# Designing a minibinder against a winged helix-turn-helix regulator

Our target is a winged helix-turn-helix transcriptional regulator.

Target sequence: MLDVFITSRVRRKIVVVYAKYPDFKTHVRGLAKLIKEDPGNIQRELRRLEKAGFLVSEKRGNTKVFSTNKSFPIFKELQAIVIKSQQLSNNRQRNSRNSGGEMISH

Starting minibinder: SEEEKLLKEVLKYMKKLTKIIDEFEAAGKGSPDISDLLVLVAAPPEDSEDLEEEMEELFKDVEDEEEKKLVKKFKKLMKKYAKKIKKFIKAAQ

Folding the sequences together gives this model.
Amino acid sequence: MLDVFITSRVRRKIVVVYAKYPDFKTHVRGLAKLIKEDPGNIQRELRRLEKAGFLVSEKRGNTKVFSTNKSFPIFKELQAIVIKSQQLSNNRQRNSRNSGGEMISH
Amino acid sequence: SEEEKLLKEVLKYMKKLTKIIDEFEAAGKGSPDISDLLVLVAAPPEDSEDLEEEMEELFKDVEDEEEKKLVKKFKKLMKKYAKKIKKFIKAAQ
Repeated sequence: MLDVFITSRVRRKIVVVYAKYPDFKTHVRGLAKLIKEDPGNIQRELRRLEKAGFLVSEKRGNTKVFSTNKSFPIFKELQAIVIKSQQLSNNRQRNSRNSGGEMISH
Repeated sequence: SEEEKLLKEVLKYMKKLTKIIDEFEAAGKGSPDISDLLVLVAAPPEDSEDLEEEMEELFKDVEDEEEKKLVKKFKKLMKKYAKKIKKFIKAAQ
């Protein structure tokens, strides 16, 4: 039960990063600092996303580096869904101030 | 082709799911979190048990009767979508 909350939060943050920045590459510890999550939880979710085909990995020395699988057949559709989710989040924050304008209009 | 047919089916389920998410947003009840639902569609868990657990958590605070109907519809479609996406990935390898 508790692990599901942590798993969902961690997976969401990872999907957002890699959908918005498909050329992004980093190792687990770098990603942990970027999204402020536990490296162990991040490693588990990265492996799950790789199995699902969303991410690919490669070895750099003794470390795995993960990046977006741009060849994933529904990647463009997934990216569009993530962008919409970020627009909805920004719209809620915009009520407190005018946004930078980047995702409000289409 | 079989791959092309599966792709069309995945996209059809994805569209139906996002339309249900739009209905949750339009209802304006504050639960479930719309952003979390969209991410679930974009990156469903591989295991069916994990999917069930995540949906239970996402919808645990839904009390409105109209939204409960949407929850049932979303869960049914989401399970079909997750299965179809697995078939599509295998066919595309």

Nothing here is measured in a lab: the structures and the effect of every swap are computed predictions.

## 1. L7K and E57F

Next to the starting design, the candidate with L7K and E57F is predicted to bind the target far better. The start cannot be placed reliably on the target, so we have no old contacts to compare. Now binder Lys7, in helix 1, rests against target Ile74, and binder Phe57, in helix 3, meets target Val4 and Phe5. An aromatic ring plausibly suits that greasy patch better than a charged glutamate, though we cannot divide the credit. We carry both swaps forward in our reference, the best design so far.

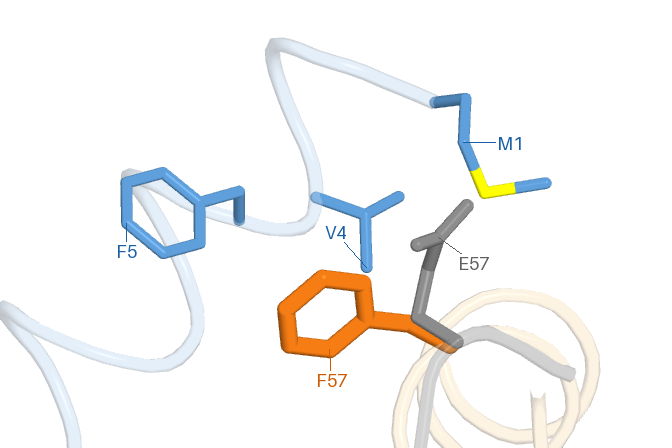
E57F, with the old side chain in gray, the new one in orange, and target Met1, Val4 and Phe5 in blue. Dashes in these pictures mark polar contacts in a single prediction; some don't hold up in repeat predictions, and the text doesn't count them.

## 2. S35A and D50E

Applied to the reference, S35A and D50E are predicted to be roughly neutral for binding. In binder helix 2, Ala35 sits against target Ser85 just as serine does. In helix 3, Glu50 preserves the salt bridge that aspartate makes with target Arg48. Small stays small and acidic stays acidic, which probably explains the tie. We keep neither swap.

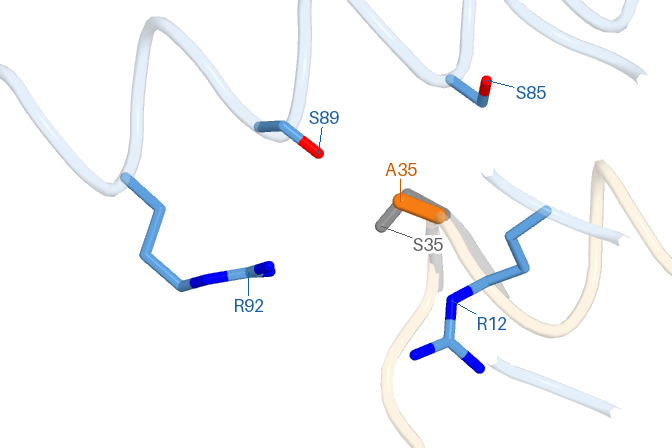
S35A beside target Arg12, Ser85, Ser89 and Arg92.

## 3. T18Y and E54L

We set T18Y and E54L against the reference, and predicted binding is far inferior. In the reference, binder Thr18 in helix 1 grazes target Ile81, while binder Glu54 in helix 3 hydrogen-bonds to target Ser8. The candidate has no dependable placement. Leucine cannot make that side-chain bond, and tyrosine may be too bulky for its spot. Either could be responsible, and we drop both.

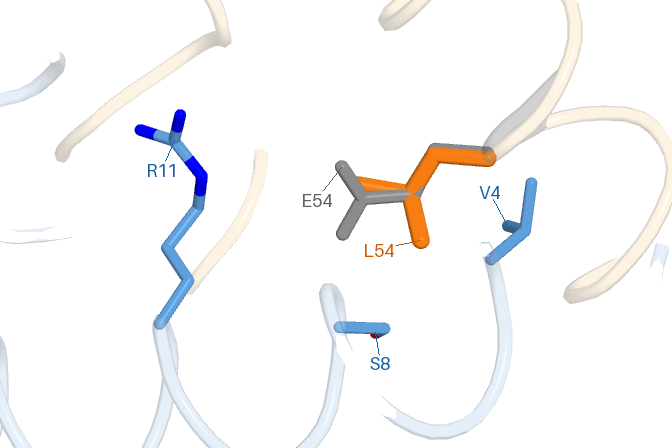
E54L laid onto the reference pose, near target Val4, Ser8 and Arg11.

## 4. L38K and A92L

As for L38K and A92L, this candidate is expected to bind much more loosely. Before the swaps, binder Leu38 in helix 2 lies across target Ile81, Lys84 and Ser85, and binder Ala92 in helix 4 touches target Pro73. Afterwards, the binding arrangement is uncertain. A lysine would put positive charge beside a hydrophobic residue and another lysine, which looks costly, but crowding at position 92 is also possible. The reference stands.

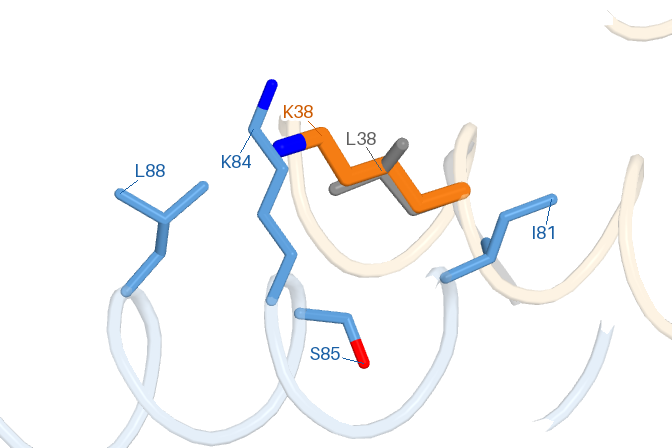
L38K overlaid on the reference pose, with target Ile81, Lys84, Ser85 and Leu88.

## 5. M14K and D36W

M14K and D36W versus the reference: a large predicted advantage to the reference. There, binder Met14 in helix 1 contacts target Glu77 and Ile81, and binder Asp36 in helix 2 forms a salt bridge with target Arg12. The candidate finds no convincing position. We have put a charge in place of a hydrophobic side chain and a large ring in place of a paired charge, and either might upset the fit. Neither goes forward.

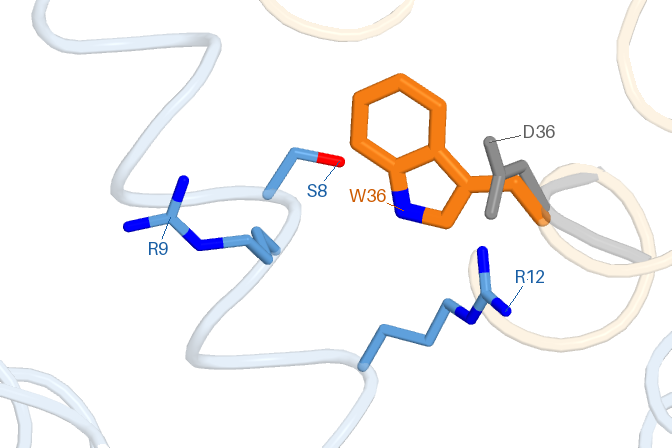
D36W superimposed on the reference pose, near target Ser8, Arg9 and Arg12.

## 6. D33Q and V41M

Next to the reference, the candidate with D33Q and V41M is predicted to bind about equally well. At binder loop position 33, a salt bridge to target Arg92 becomes a hydrogen bond, so a neutral polar partner seems sufficient. In helix 2, Met41 only brushes target Leu78 and Ile81, as valine does. Some contacts elsewhere disappear without evident cost. We stay with the reference.

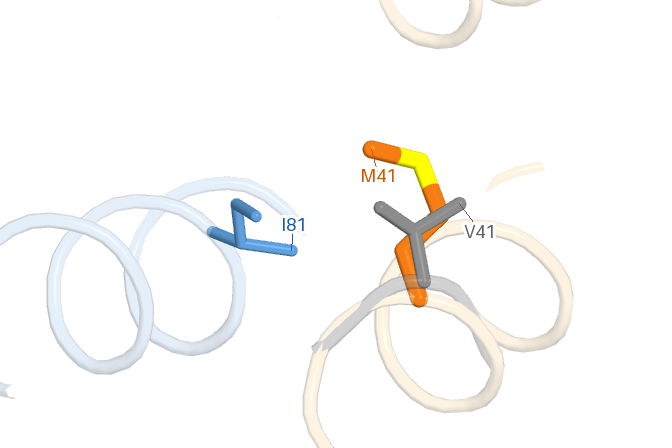
V41M next to target Ile81.

## 7. D36N and D50T

Applied together, D36N and D50T are computed to be about neutral for binding. Binder Asn36 hydrogen-bonds to target Arg12 in place of the salt bridge, and binder Thr50 scarcely reaches target Arg48, aspartate's former partner. Neither charge pair appears essential, then. Notice that binder Glu54 also loses its hydrogen bond to target Ser8, so that bond alone is unlikely to explain candidate 3. We adopt neither swap.

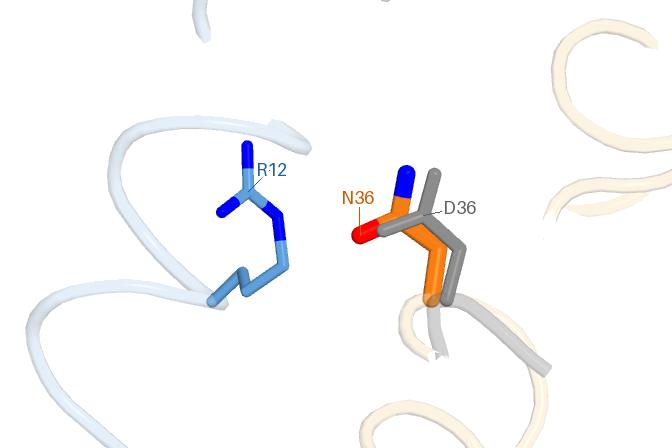
D36N alongside target Arg12.

## 8. E3Q and D36T

We compare E3Q and D36T with the reference, and predicted binding is practically indistinguishable. Binder position 3, in helix 1, only skims target Pro73 with either side chain. Binder Thr36 gives up the salt bridge to target Arg12 but offers it a hydrogen bond. Aspartate, asparagine and threonine can all accept such a bond, which may be what this position needs. The reference is unchanged.

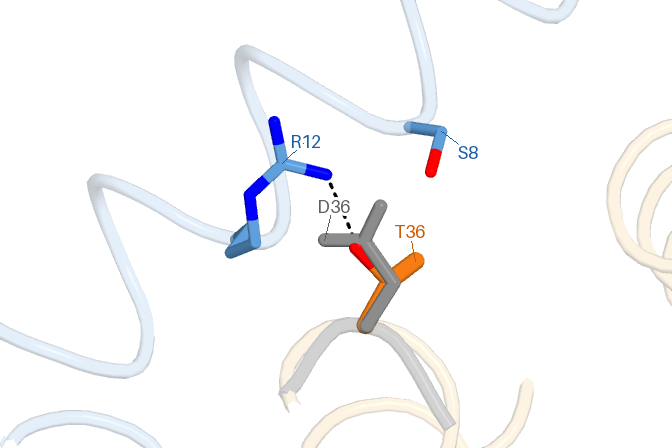
D36T with target Ser8 and Arg12.

## 9. V39L

With V39L, the binder is predicted to hold the target more tightly. This is a single swap, so we can assign the credit. Binder Val39, in helix 2, touches target Arg12 and Val15. Leucine keeps Arg12 and trades Val15 for Val16, Val82 and Ser85. Its longer hydrophobic side chain apparently spans the space between target helices more fully. Binder Phe88 and Ala92 lose their contacts with target Phe72 and Pro73, yet the balance is favorable, and Leu39 joins the reference.

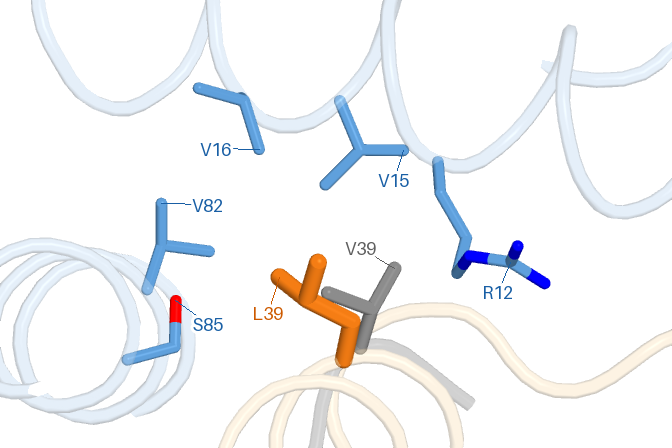
V39L among target Arg12, Val15, Val16, Val82 and Ser85.

## 10. A42Q and E46D

A42Q and E46D versus the reference: predicted binding favors the reference by a wide margin. Binder Ala42, in helix 2, sits against target Ile81, whereas binder Glu46, in a loop, has no lasting target contact. The candidate cannot be positioned with confidence. Suspicion falls on the larger, polar glutamine meeting a hydrophobic surface, although this pair does not isolate it. We leave both behind.

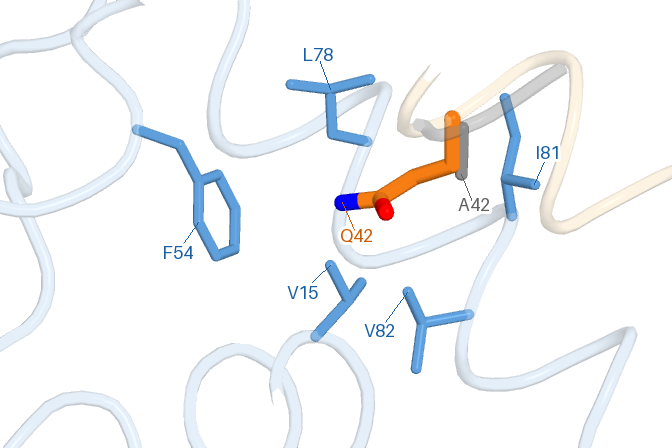
A42Q with target Val15, Phe54, Leu78, Ile81 and Val82.

## 11. A42N

Next to the reference, the A42N candidate is predicted to bind far worse. Again we go from binder Ala42 against target Ile81 to an unreliable placement, and this time one swap is enough. The amide may be too large for the space, or it may be buried without hydrogen-bond partners. Alanine stays.

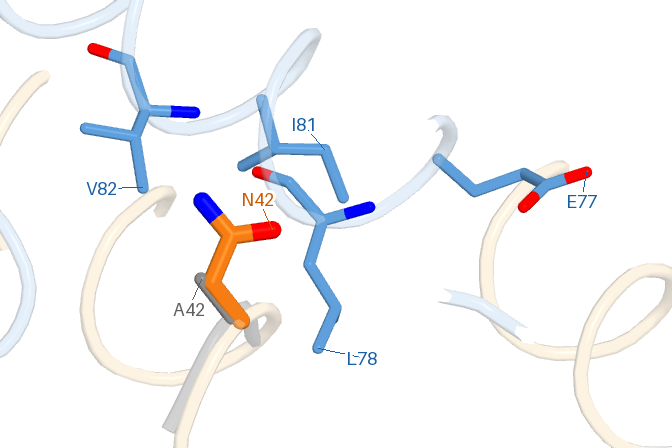
A42N laid onto the reference pose, beside target Glu77, Leu78, Ile81 and Val82.

## 12. I34L and I85M

Applied to the reference, I34L and I85M are predicted to be highly beneficial for binding. In binder helix 4, Ile85 has no consistent partner, but Met85 reaches target Ile74. In helix 2, Ile34 leans on target Leu88, while Leu34 only grazes Leu88 and Arg92. Binder Ile89 also loses contact with target Phe72. Flexible methionine reaching a hydrophobic partner is a plausible gain, but the swaps come together, and such modest contact changes do not fully explain so large an effect. Both enter the reference.

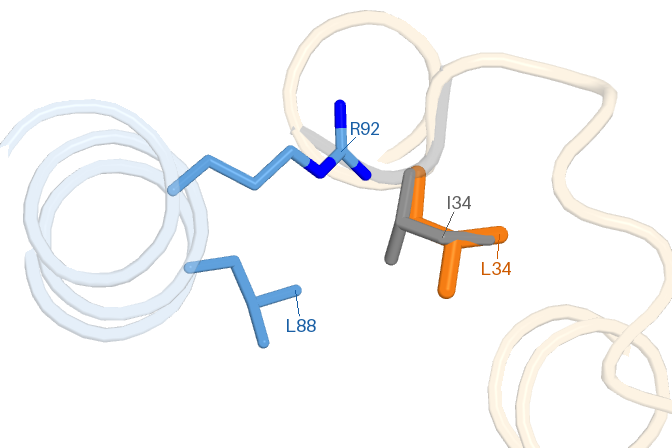
I34L near target Leu88 and Arg92.

## 13. A43W and D50E

We set A43W and D50E against the reference, and predicted binding is superior. Binder Ala43, in a loop, touches target Arg11 and Val15 and makes a backbone hydrogen bond to Arg11. Tryptophan keeps all of that and extends to target Leu49, Ala52, Phe54, Phe72 and Leu78, a hydrophobic pocket well suited to a broad ring. Binder position 50 touches target Val4 with either acid. Since D50E is also part of the tie in candidate 2, tryptophan is the likelier cause, though it is not tested alone. We carry both forward.

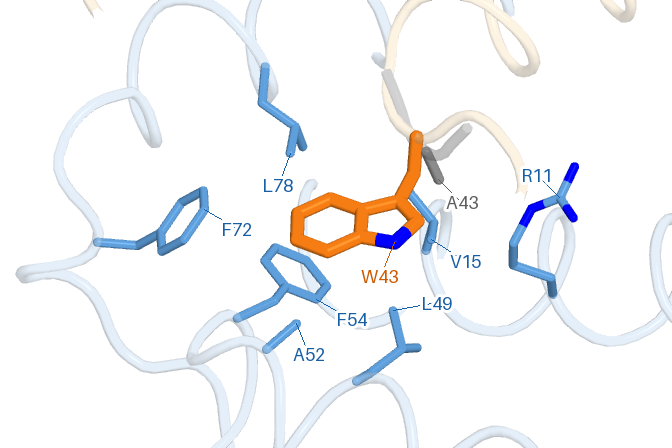
A43W with target Arg11, Val15, Leu49, Ala52, Phe54, Phe72 and Leu78.

## 14. A42I

As for A42I, this candidate is expected to bind more loosely. Where binder Ala42 touches only target Ile81, isoleucine also meets Val15, Leu78 and Val82. But look at the neighbors: amid several rearrangements, binder Asp36 loses its salt bridge to target Arg12, and binder Leu39 loses target Val82. The extra bulk may nudge helix 2 out of place. Taken with glutamine and asparagine, this suggests that size costs something here and polarity costs more. We keep alanine.

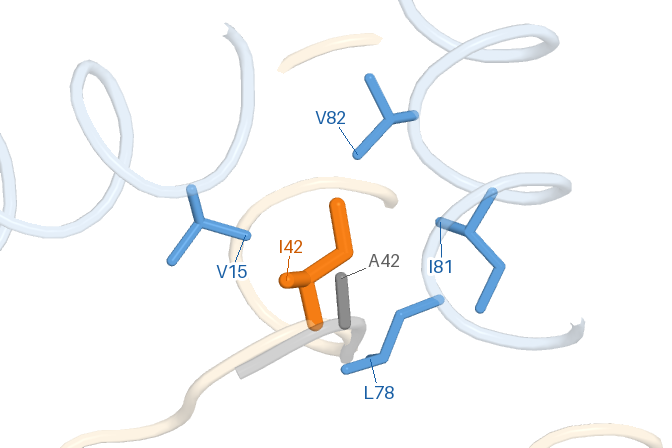
A42I among target Val15, Leu78, Ile81 and Val82.

## 15. D22E and E53Y

D22E and E53Y versus the reference: a tie in predicted binding. In binder helix 1, lengthening Asp22 to glutamate loses the salt bridge with target Lys84. In helix 3, Tyr53 keeps glutamate's contact with target Val4 and adds Met1. The loss and gain may cancel, or both may simply be minor. Neither swap is retained.

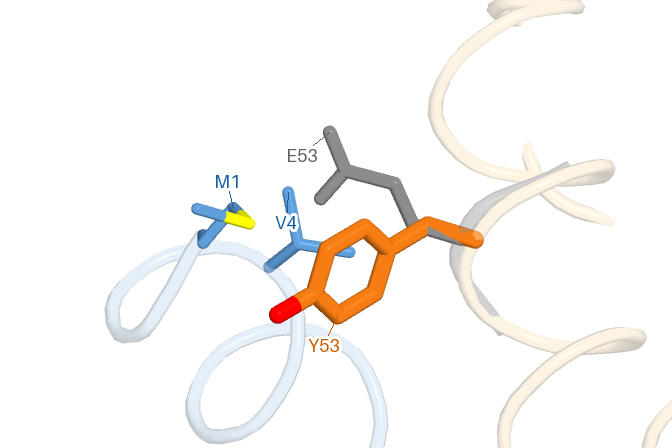
E53Y beside target Met1 and Val4.

## 16. L39I

Next to the reference, the L39I candidate is predicted to bind about equally well. Binder Ile39 keeps leucine's contacts with target Arg12, Val16 and Ser85, and exchanges Val82 for Val15. The two isomers are each a carbon larger than valine, so hydrophobic volume seems to matter more here than branching. Leucine stays.

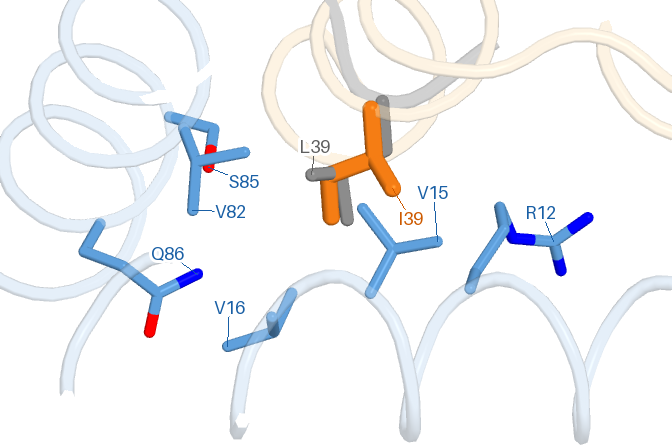
L39I with target Arg12, Val15, Val16, Val82, Ser85 and Gln86.

## 17. T18I and E25D

Applied to the reference, T18I and E25D are predicted to be about neutral for binding. Both lie in binder helix 1. Ile18 rests on target Ile81 as threonine does, which suggests that a compact, branched shape serves without the hydroxyl. Position 25 hardly reaches target Leu88 with either acid. We take neither swap.

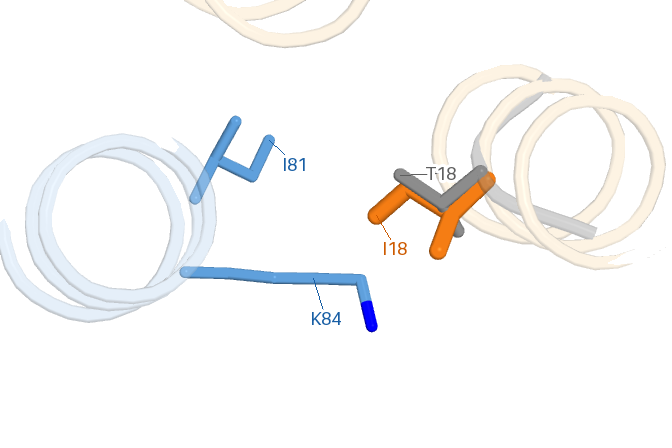
T18I near target Ile81 and Lys84.

## What this target wants from a binder

Our best design overall is candidate 13. It carries L7K, I34L, V39L, A43W, D50E, E57F and I85M, and is predicted to bind far better than the start, with a confidently modelled interface.

Its sequence: SEEEKLKKEVLKYMKKLTKIIDEFEAAGKGSPDLSDLLLLVAWPPEDSEELEEEMEFLFKDVEDEEEKKLVKKFKKLMKKYAKKMKKFIKAAQ

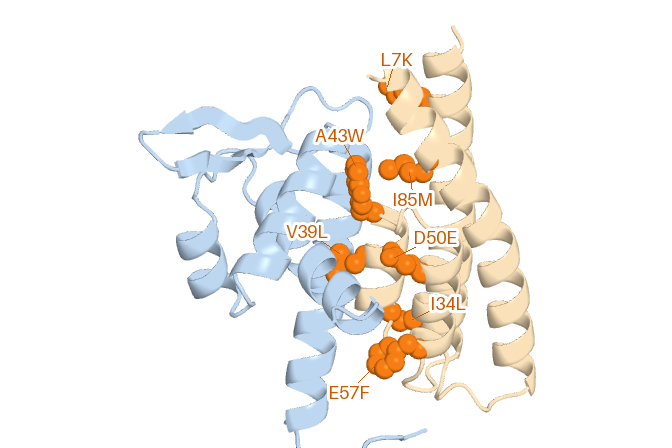
The whole final complex, with the target in pale blue, the binder in pale orange, and side chains that differ from the start as orange spheres.

The predictions favor a hydrophobic center built on binder helix 2 and the following loop. That means leucine at 38 against target Ile81, leucine or isoleucine at 39 reaching target Val16, a small alanine at 42, and probably tryptophan at 43, in the pocket lined by target Phe54 and Phe72.

Around that center, they favor binder Phe57 on target Phe5, binder Lys7 and Met85 on target Ile74, and binder Leu34 by target Leu88, although these swaps are judged only in pairs. For target Arg92 and Arg12, either an acid or a neutral hydrogen-bond acceptor appears to serve at binder positions 33 and 36.

What should we avoid? Most clearly, the predictions disfavor a larger side chain at binder position 42, especially a polar one. Less certainly, because each comes with a second swap, they warn against lysine at 14 or 38 and large aromatic rings at 18 or 36. Added hydrophobic bulk is expected to help only where this target has room for it.